Variants of a minibinder against thioredoxin

The target was thioredoxin from Bacillales.

Target sequence: MQEYVELTELLTDIEGHPLSLLFIKTANCGVCDVTYVRTVELLKQYPQVKSMVASMEKMPNLSGEFLVFTAPAILLFMDGKEVFRQARFVSFDKLENVLKLTVDAT

Starting binder sequence: MNEFERLVRRFIRVMERMGRGRTRSAMREARRVMRRITRVFRESPLRRRLRKLYRLTFALTLYLENTDEPTLPVFRRQMRDIEREFRRVF

Predicted starting complex, target first:
């Protein structure tokens, strides 16, 4: 995934891609690390998705912009519109279902 | 064209009810209308003209189906985008 440290660049790329996934993490988070690896593996099947990662510590205004206060969090956007959000306990079955639906609509 | 326009008008009315509370019955109706919009869109010779409006309605439906705690600002912004595009097309 491409790492972002500036909110403006992140928002520009979300708006500029038909499909984008934002992975939000914190430092020293084992659940984040496991969830990240699973997300990367899943996204191998969906190369049309712009994959992005941001750290709450490196981007302090991230939480206020996306209303995300726990990690890990996965947000999916279609034409810049949020279509999926899960935090803490991510269902990869639900994530993959939404990925399939958004790819079919693209 | 008349059928797609009619279905999106119905979608907007269902979503106005949804803004007052996401009930299971409102969500079932939204999914039903969205399936019909999808079918009519795919069969339409005007797909290129209708594509943005179709994708906006689809995105809002997905958001409501897949977000445990949808936020009112996100919902309202997506509704405004749908209504603006609807007026642009029709």
């Amino acid at each position: 995934m491409q790492e972002y440290v500036e909110l403006t660049e992140l928002l520009t790329d979300i708006e500029g891609h038909p499909l984008s996934l934002l992975f939000i993490k914190t430092a020293n988070c084992g659940v984040c690390d496991v969830t990240y690896v699973r997300t990367v593996e899943l996204l191998k099947q969906y190369p049309q998705v712009k994959s992005m990662v941001a750290s709450m510590e490196k981007m302090p205004n991230l939480s206020g912009e996306f209303l995300v206060f726990t990690a890990p969090a996965i947000l999916l956007f279609m034409d810049g519109k949020e279509v999926f959000r899960q935090a803490r306990f991510v269902s990869f079955d639900k994530l993959e279902n939404v990925l399939k639906l958004t790819v079919d609509a693209t | 064209m008349n059928e797609f326009e009619r279905l999106v008008r119905r979608f907007i009315r269902v979503m106005e009810r949804m803004g007052r509370g996401r009930t299971r019955s409102a969500m079932r109706e939204a999914r039903r209308v969205m399936r019909r919009i999808t079918r009519v869109f795919r069969e339409s010779p005007l797909r290129r003209r209708l594509r943005k409006l179709y994708r906006l309605t689809f995105a809002l439906t997905l958001y409501l189906e897949n977000t445990d705690e949808p936020t009112l600002p996100v919902f309202r912004r997506q509704m405004r985008d749908i209504e603006r595009e609807f007026r642009r097309v029709f």

All complexes described here were computer models, and every binding outcome was predicted from them rather than measured.

1. With D81A, in the binder's fourth helix, predicted binding was essentially unchanged. The aspartate had formed a salt bridge with target K81, which the alanine hardly reached. That ion pair apparently contributed little, as is common when charges can be satisfied by water instead. The starting design remained the parent, the sequence on which the next mutant was built.

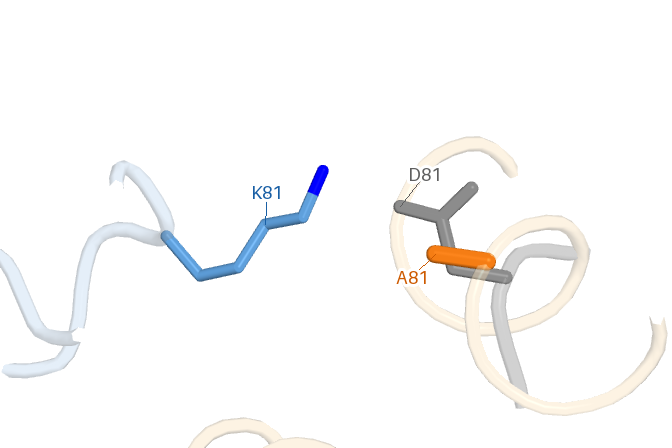
Binder D81A beside target K81, with the old side chain in gray, the new one in orange and target residues in blue. In every panel, a dashed line is a polar contact in that particular model; the text goes by what most predictions agree on, which may be fewer bonds.

2. The replacement N66I, in the binder's third helix, lowered computed binding and was dropped. Isoleucine lay against target F84 and V98, just as asparagine had. Elsewhere, binder R55 gained a hydrogen bond to the backbone of target P18, and binder T71 lost contact with target L67. Making position 66 more hydrophobic without reaching any new partner was evidently not enough.

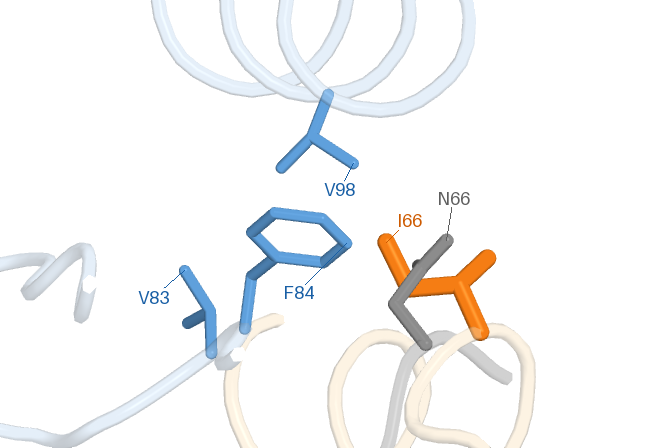
Binder N66I with target V83, F84 and V98.

3. N66Y, at the same position, improved the modelled interface, and this mutant became the parent. Tyrosine gave up the contact with target F84, kept V98 and added L101, about one turn further along the same target helix. Set beside the isoleucine result, this suggested that reach and shape mattered: a long, flat ring could cover a stretch of helix that a short, branched side chain could not.

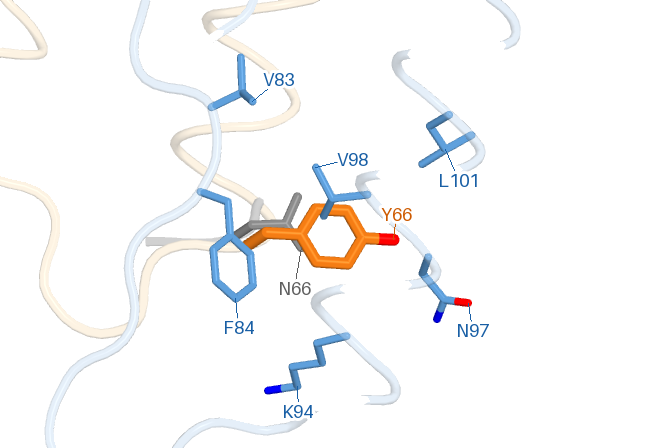
Binder N66Y among target F84, K94, N97, V98 and L101.

4. D68Y, in the loop after the binder's third helix, was predicted to destabilize the complex and was not kept. Aspartate had been on the fringe of target R85, Q86 and K94, whereas tyrosine only grazed R85. The replacement probably removed a useful negative charge near two basic target residues without finding a surface for the ring.

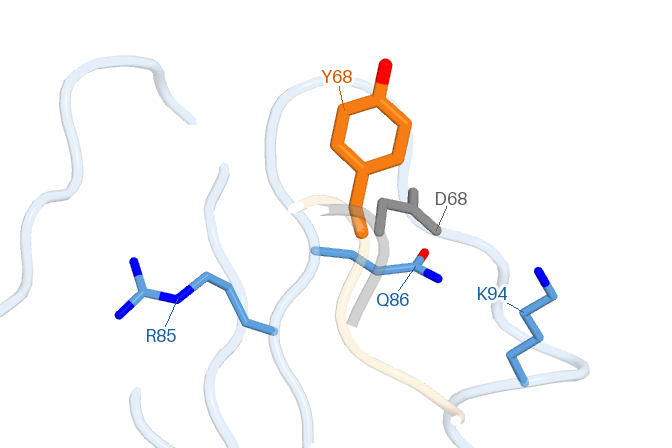
Binder D68Y near target R85, Q86 and K94.

5. Predicted binding was weaker with R55Y, in the binder's third helix, so the parent stayed. Arginine had rested against target M78 and T106, paired with D79 and hydrogen-bonded to the backbone of A105. Tyrosine kept that hydrogen bond and touched M78 and A105, but lost the salt bridge. Further away, binder D68 paired with target K94 and binder P73 met target L67, while binder L62 and Q78 lost their packing against target L101 and K81, respectively. With so many changes, no single cause stood out.

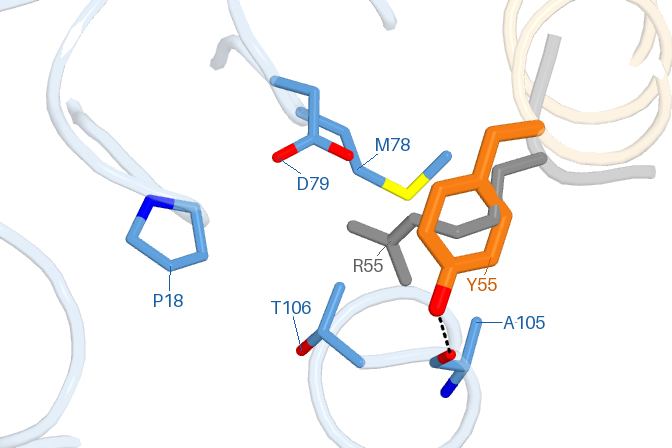
Binder R55Y with target M78, D79, A105 and T106.

6. The modelled interface deteriorated with A59L, also in the third helix, and alanine was retained. It had only skimmed target M78, K81, E82 and V83, while leucine pressed against M78, K81 and V83. Binder Y66 and T67 gained contacts too, but binder R55 and F58 both came off target M78, and R55 also left target T106. The larger side chain seemed to make its contacts at its neighbours' expense.

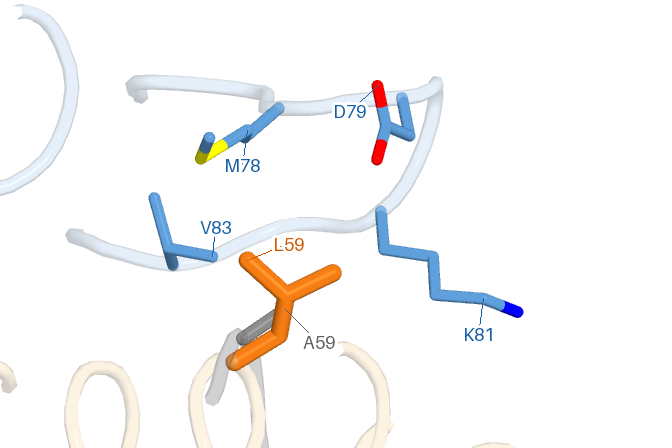
Binder A59L facing target M78, D79, K81 and V83.

7. R55L raised computed binding and was carried forward alongside N66Y. Of arginine's partners, leucine kept only target M78. The gains came at a distance: binder Y66 reached target N97, binder T67 hydrogen-bonded to the backbone of target R85, and binder D68 formed a salt bridge with target K94, although binder Q78 slipped off target K81. A compact aliphatic residue may have let the helix settle better than arginine or tyrosine did. Since leucine also gave up the salt bridge to target D79, that loss alone was unlikely to explain R55Y.

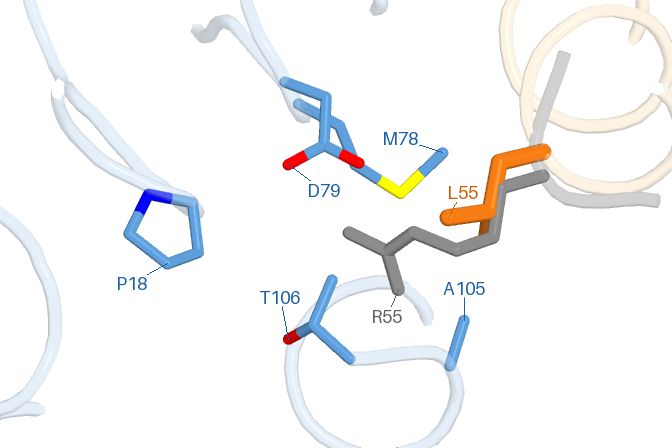
Binder R55L with target M78, D79, A105 and T106.

8. With T67H, in the loop after the third helix, predicted binding was much weaker, and the mutant was discarded. Threonine had leaned on target R85 and hydrogen-bonded to its backbone. Histidine still touched R85 but bonded to target E82 instead. Binder Y63 meanwhile lost its packing against target E82 and V83, along with its main-chain hydrogen bond to V83. The bulkier residue probably lifted this part of the binder off the target strand.

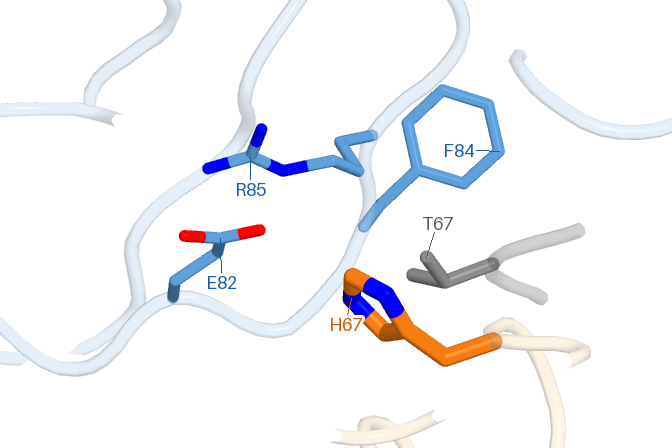
Binder T67H next to target E82, F84 and R85.

9. Computed binding went down with A59Y, in the third helix, leaving the parent unchanged. Where alanine had made only glancing contact, tyrosine lay against target M78, D79, K81 and V83 and hydrogen-bonded to D79. Binder Y66 and D68 also picked up target F84 and Q86, respectively. Yet binder L55 and F58 both lost target M78, echoing A59L and suggesting that position 59 had to stay small to leave them access.

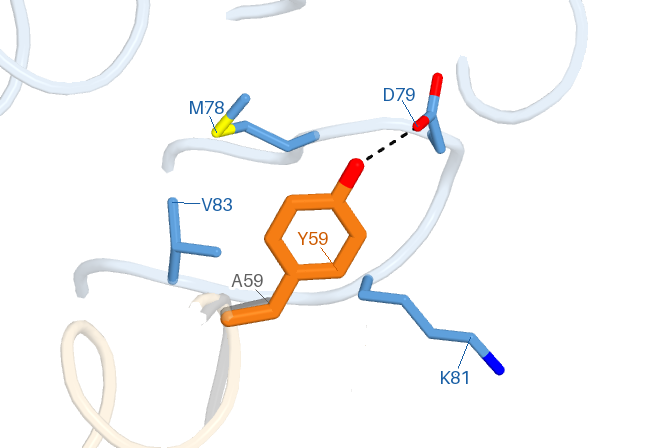
Binder A59Y facing target M78, D79, K81 and V83.

10. L62Y, in the third helix, was predicted to destabilize the complex severely and was set aside. Leucine had sat against target V83. With tyrosine, the binder docked in a different orientation, in which the new side chain touched target F84, Q86 and K94 and hydrogen-bonded to Q86. The original arrangement likely had no room for a larger ring with a polar tip.

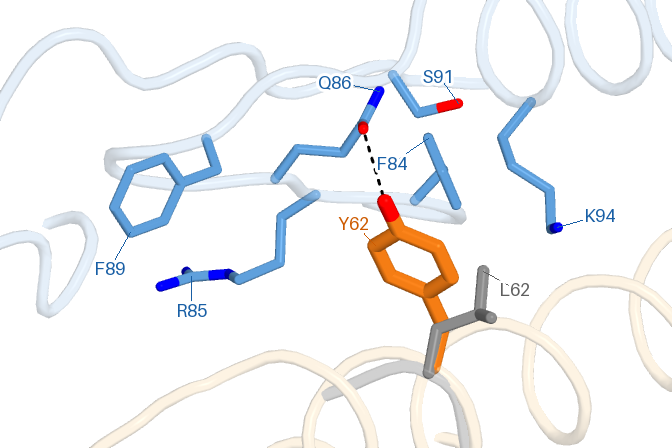
Binder L62Y, with the old binder superimposed on the new pose, near target F84, Q86 and K94.

11. F41Y, in the binder's second helix, left computed binding about level and was not adopted. Neither ring made any consistent contact with the target, so the added hydroxyl presumably had little chance to affect the interface.

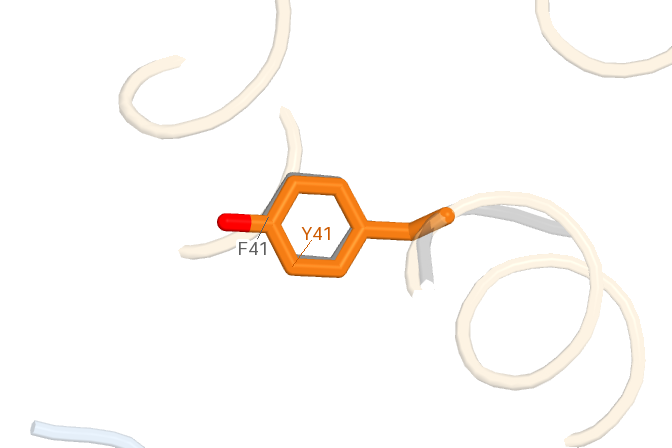
Binder F41Y, with no target residue near enough to be drawn.

12. T71K, in the loop leading to the fourth helix, was predicted to stabilize the complex, and it joined N66Y and R55L in the parent. Threonine had touched only target L67; lysine kept that contact and extended to target R85. Lysine beside arginine might look unfavourable, but its long hydrocarbon stem can supply packing while the charged tip points toward solvent. That extra reach was the likely benefit.

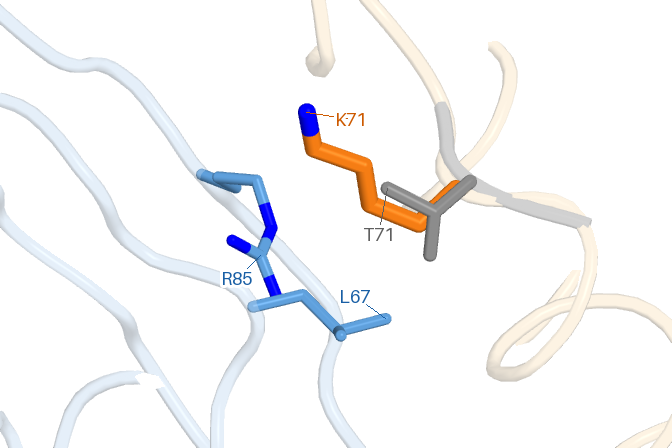
Binder T71K with target L67 and R85.

13. The modelled interface deteriorated sharply with the loop replacement T67D, so threonine stayed. Aspartate preserved the hydrogen bond to the backbone of target R85, but no longer packed against that residue and placed a negative charge near target E82. Binder Y63 lost its main-chain bond to target V83 and binder Y66 left target N97, while binder D81 added packing against target K81. Repulsion probably contributed, although the histidine result pointed to a broader need for a small, neutral residue here.

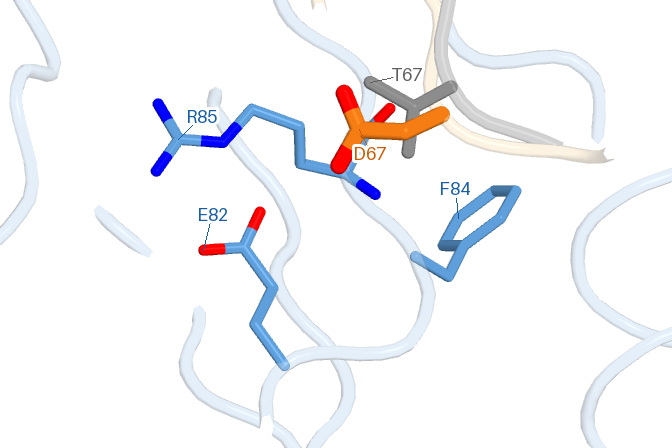
Binder T67D next to target E82, F84 and R85.

14. D81W, in the fourth helix, gave weaker predicted binding and was rejected. The salt bridge with target K81 gave way to packing between the indole and that lysine. Alanine had removed the same bridge at no clear cost, so the penalty more plausibly came from tryptophan's bulk, though the contacts did not show how.

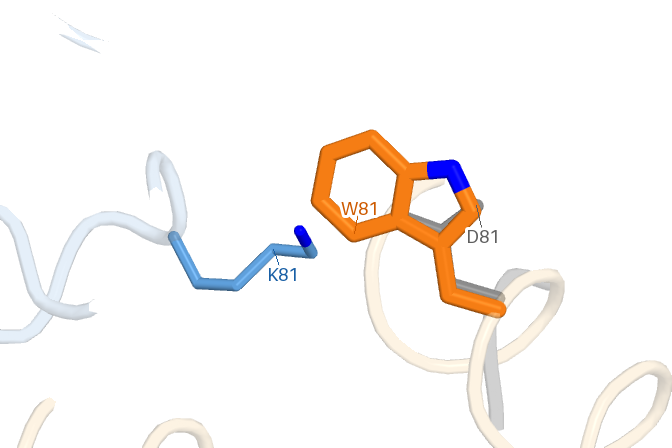
Binder D81W beside target K81.

15. Computed binding fell with Q78M, one turn earlier in that helix, and the parent was retained. Glutamine had hydrogen-bonded to the backbone of target E82, whereas methionine merely brushed target K81 and E82. The two side chains are similar in length, which pointed to the amide as the useful feature: it could satisfy a polar backbone group on the target strand.

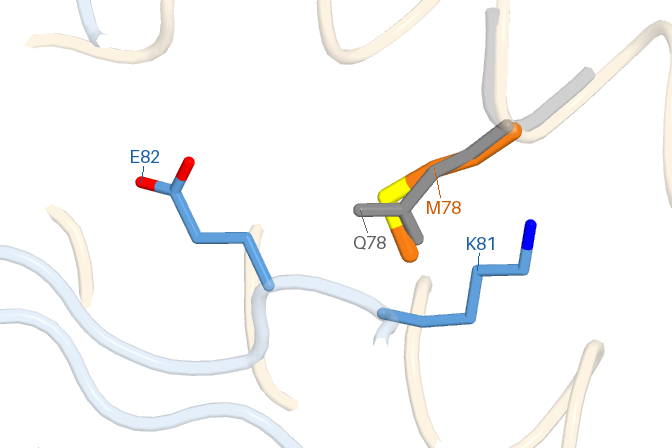
Binder Q78M near target K81 and E82.

16. With Y63H, in the third helix, the modelled interface deteriorated, and the replacement was dropped. Like tyrosine, histidine lay against target E82 and V83. However, the main-chain hydrogen bond to V83 was exchanged for a bond to the backbone of E82, and binder Y66 lost contact with target K94. The smaller ring may have shifted how the helix sat on the strand.

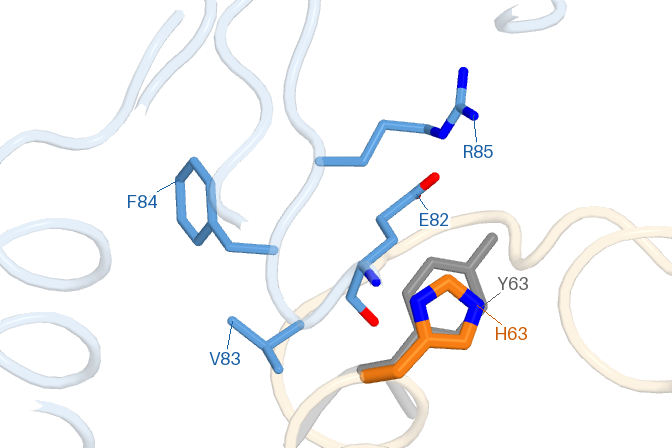
Binder Y63H along target E82, V83, F84 and R85.

17. V74Y, in the fourth helix, sent computed binding steeply down and was not carried forward. Tyrosine kept valine's contact with target E82 and added a hydrogen bond to its backbone. Binder R51 also paired with target D79, and binder Q78 engaged target K81. Against that, binder Y63 and T67 lost their hydrogen bonds to the backbone of target V83 and R85, and binder P73 left target L67. The large ring seemed to act as a wedge, breaking contacts worth more than those it created.

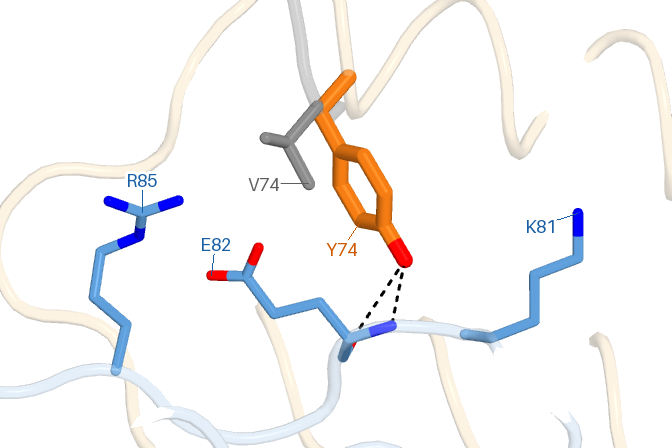
Binder V74Y with target K81, E82 and R85.

18. Predicted binding was far weaker with Y63D, in the third helix, and the parent stood. Tyrosine had covered target E82 and V83 and made the main-chain bond to V83. The mutant could not be placed reliably on the target, so there were no new contacts to interpret. Loss of the ring, together with an acid near target E82, was a plausible cause, consistent with the milder penalty for histidine.

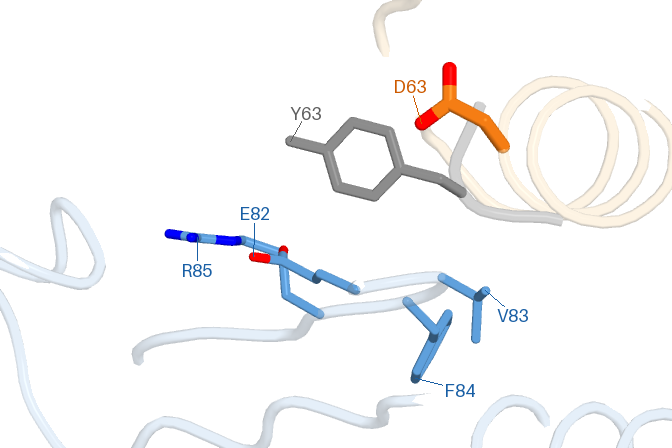
Binder Y63D with target E82, V83, F84 and R85.

The best design of the series carried R55L, N66Y and T71K. Its predicted binding was much stronger than that of the starting design, and its interface was modelled with confidence.

Final binder sequence: MNEFERLVRRFIRVMERMGRGRTRSAMREARRVMRRITRVFRESPLRRRLRKLYLLTFALTLYLEYTDEPKLPVFRRQMRDIEREFRRVF

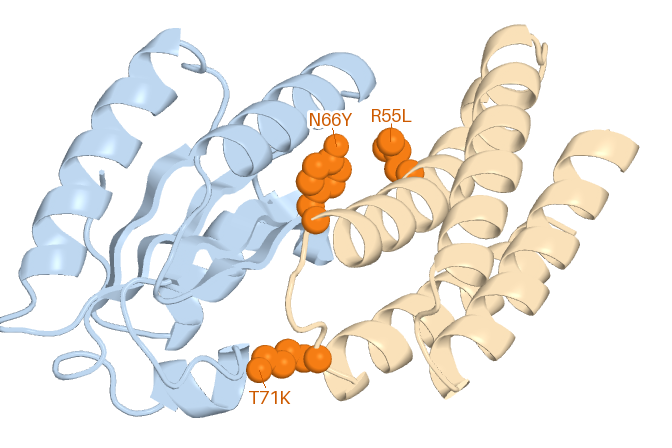
The whole final complex, with the target in pale blue, the binder in pale orange and the side chains that differ from the start as orange spheres.

Overall, the predictions favored a binder that lay closely along the target strand from K81 to R85 and satisfied its backbone. That called for tyrosine at binder position 63, with its main chain bonded to target V83, a small neutral threonine at 67 bonded to target R85, and a glutamine amide at 78 bonded to target E82. Beside the strand, they favored hydrophobic side chains of matched size: binder L55 and F58 on target M78, binder L62 on target V83, and the long ring of binder Y66 across the target helix from K94 to L101. In the binder's loop, they preferred an acid at 68 near target K94 and a long lysine at 71 spanning target L67 and R85.

The models disfavored added bulk at binder positions 59, 62, 67 and 74, large rings at 55, 68 and 81, and acids at 63 or 67, close to target E82. Salt bridges to target D79 and K81 appeared dispensable. New contacts did not pay off in the predictions when they displaced the binder from target M78 or cost it the main-chain hydrogen bond to target V83.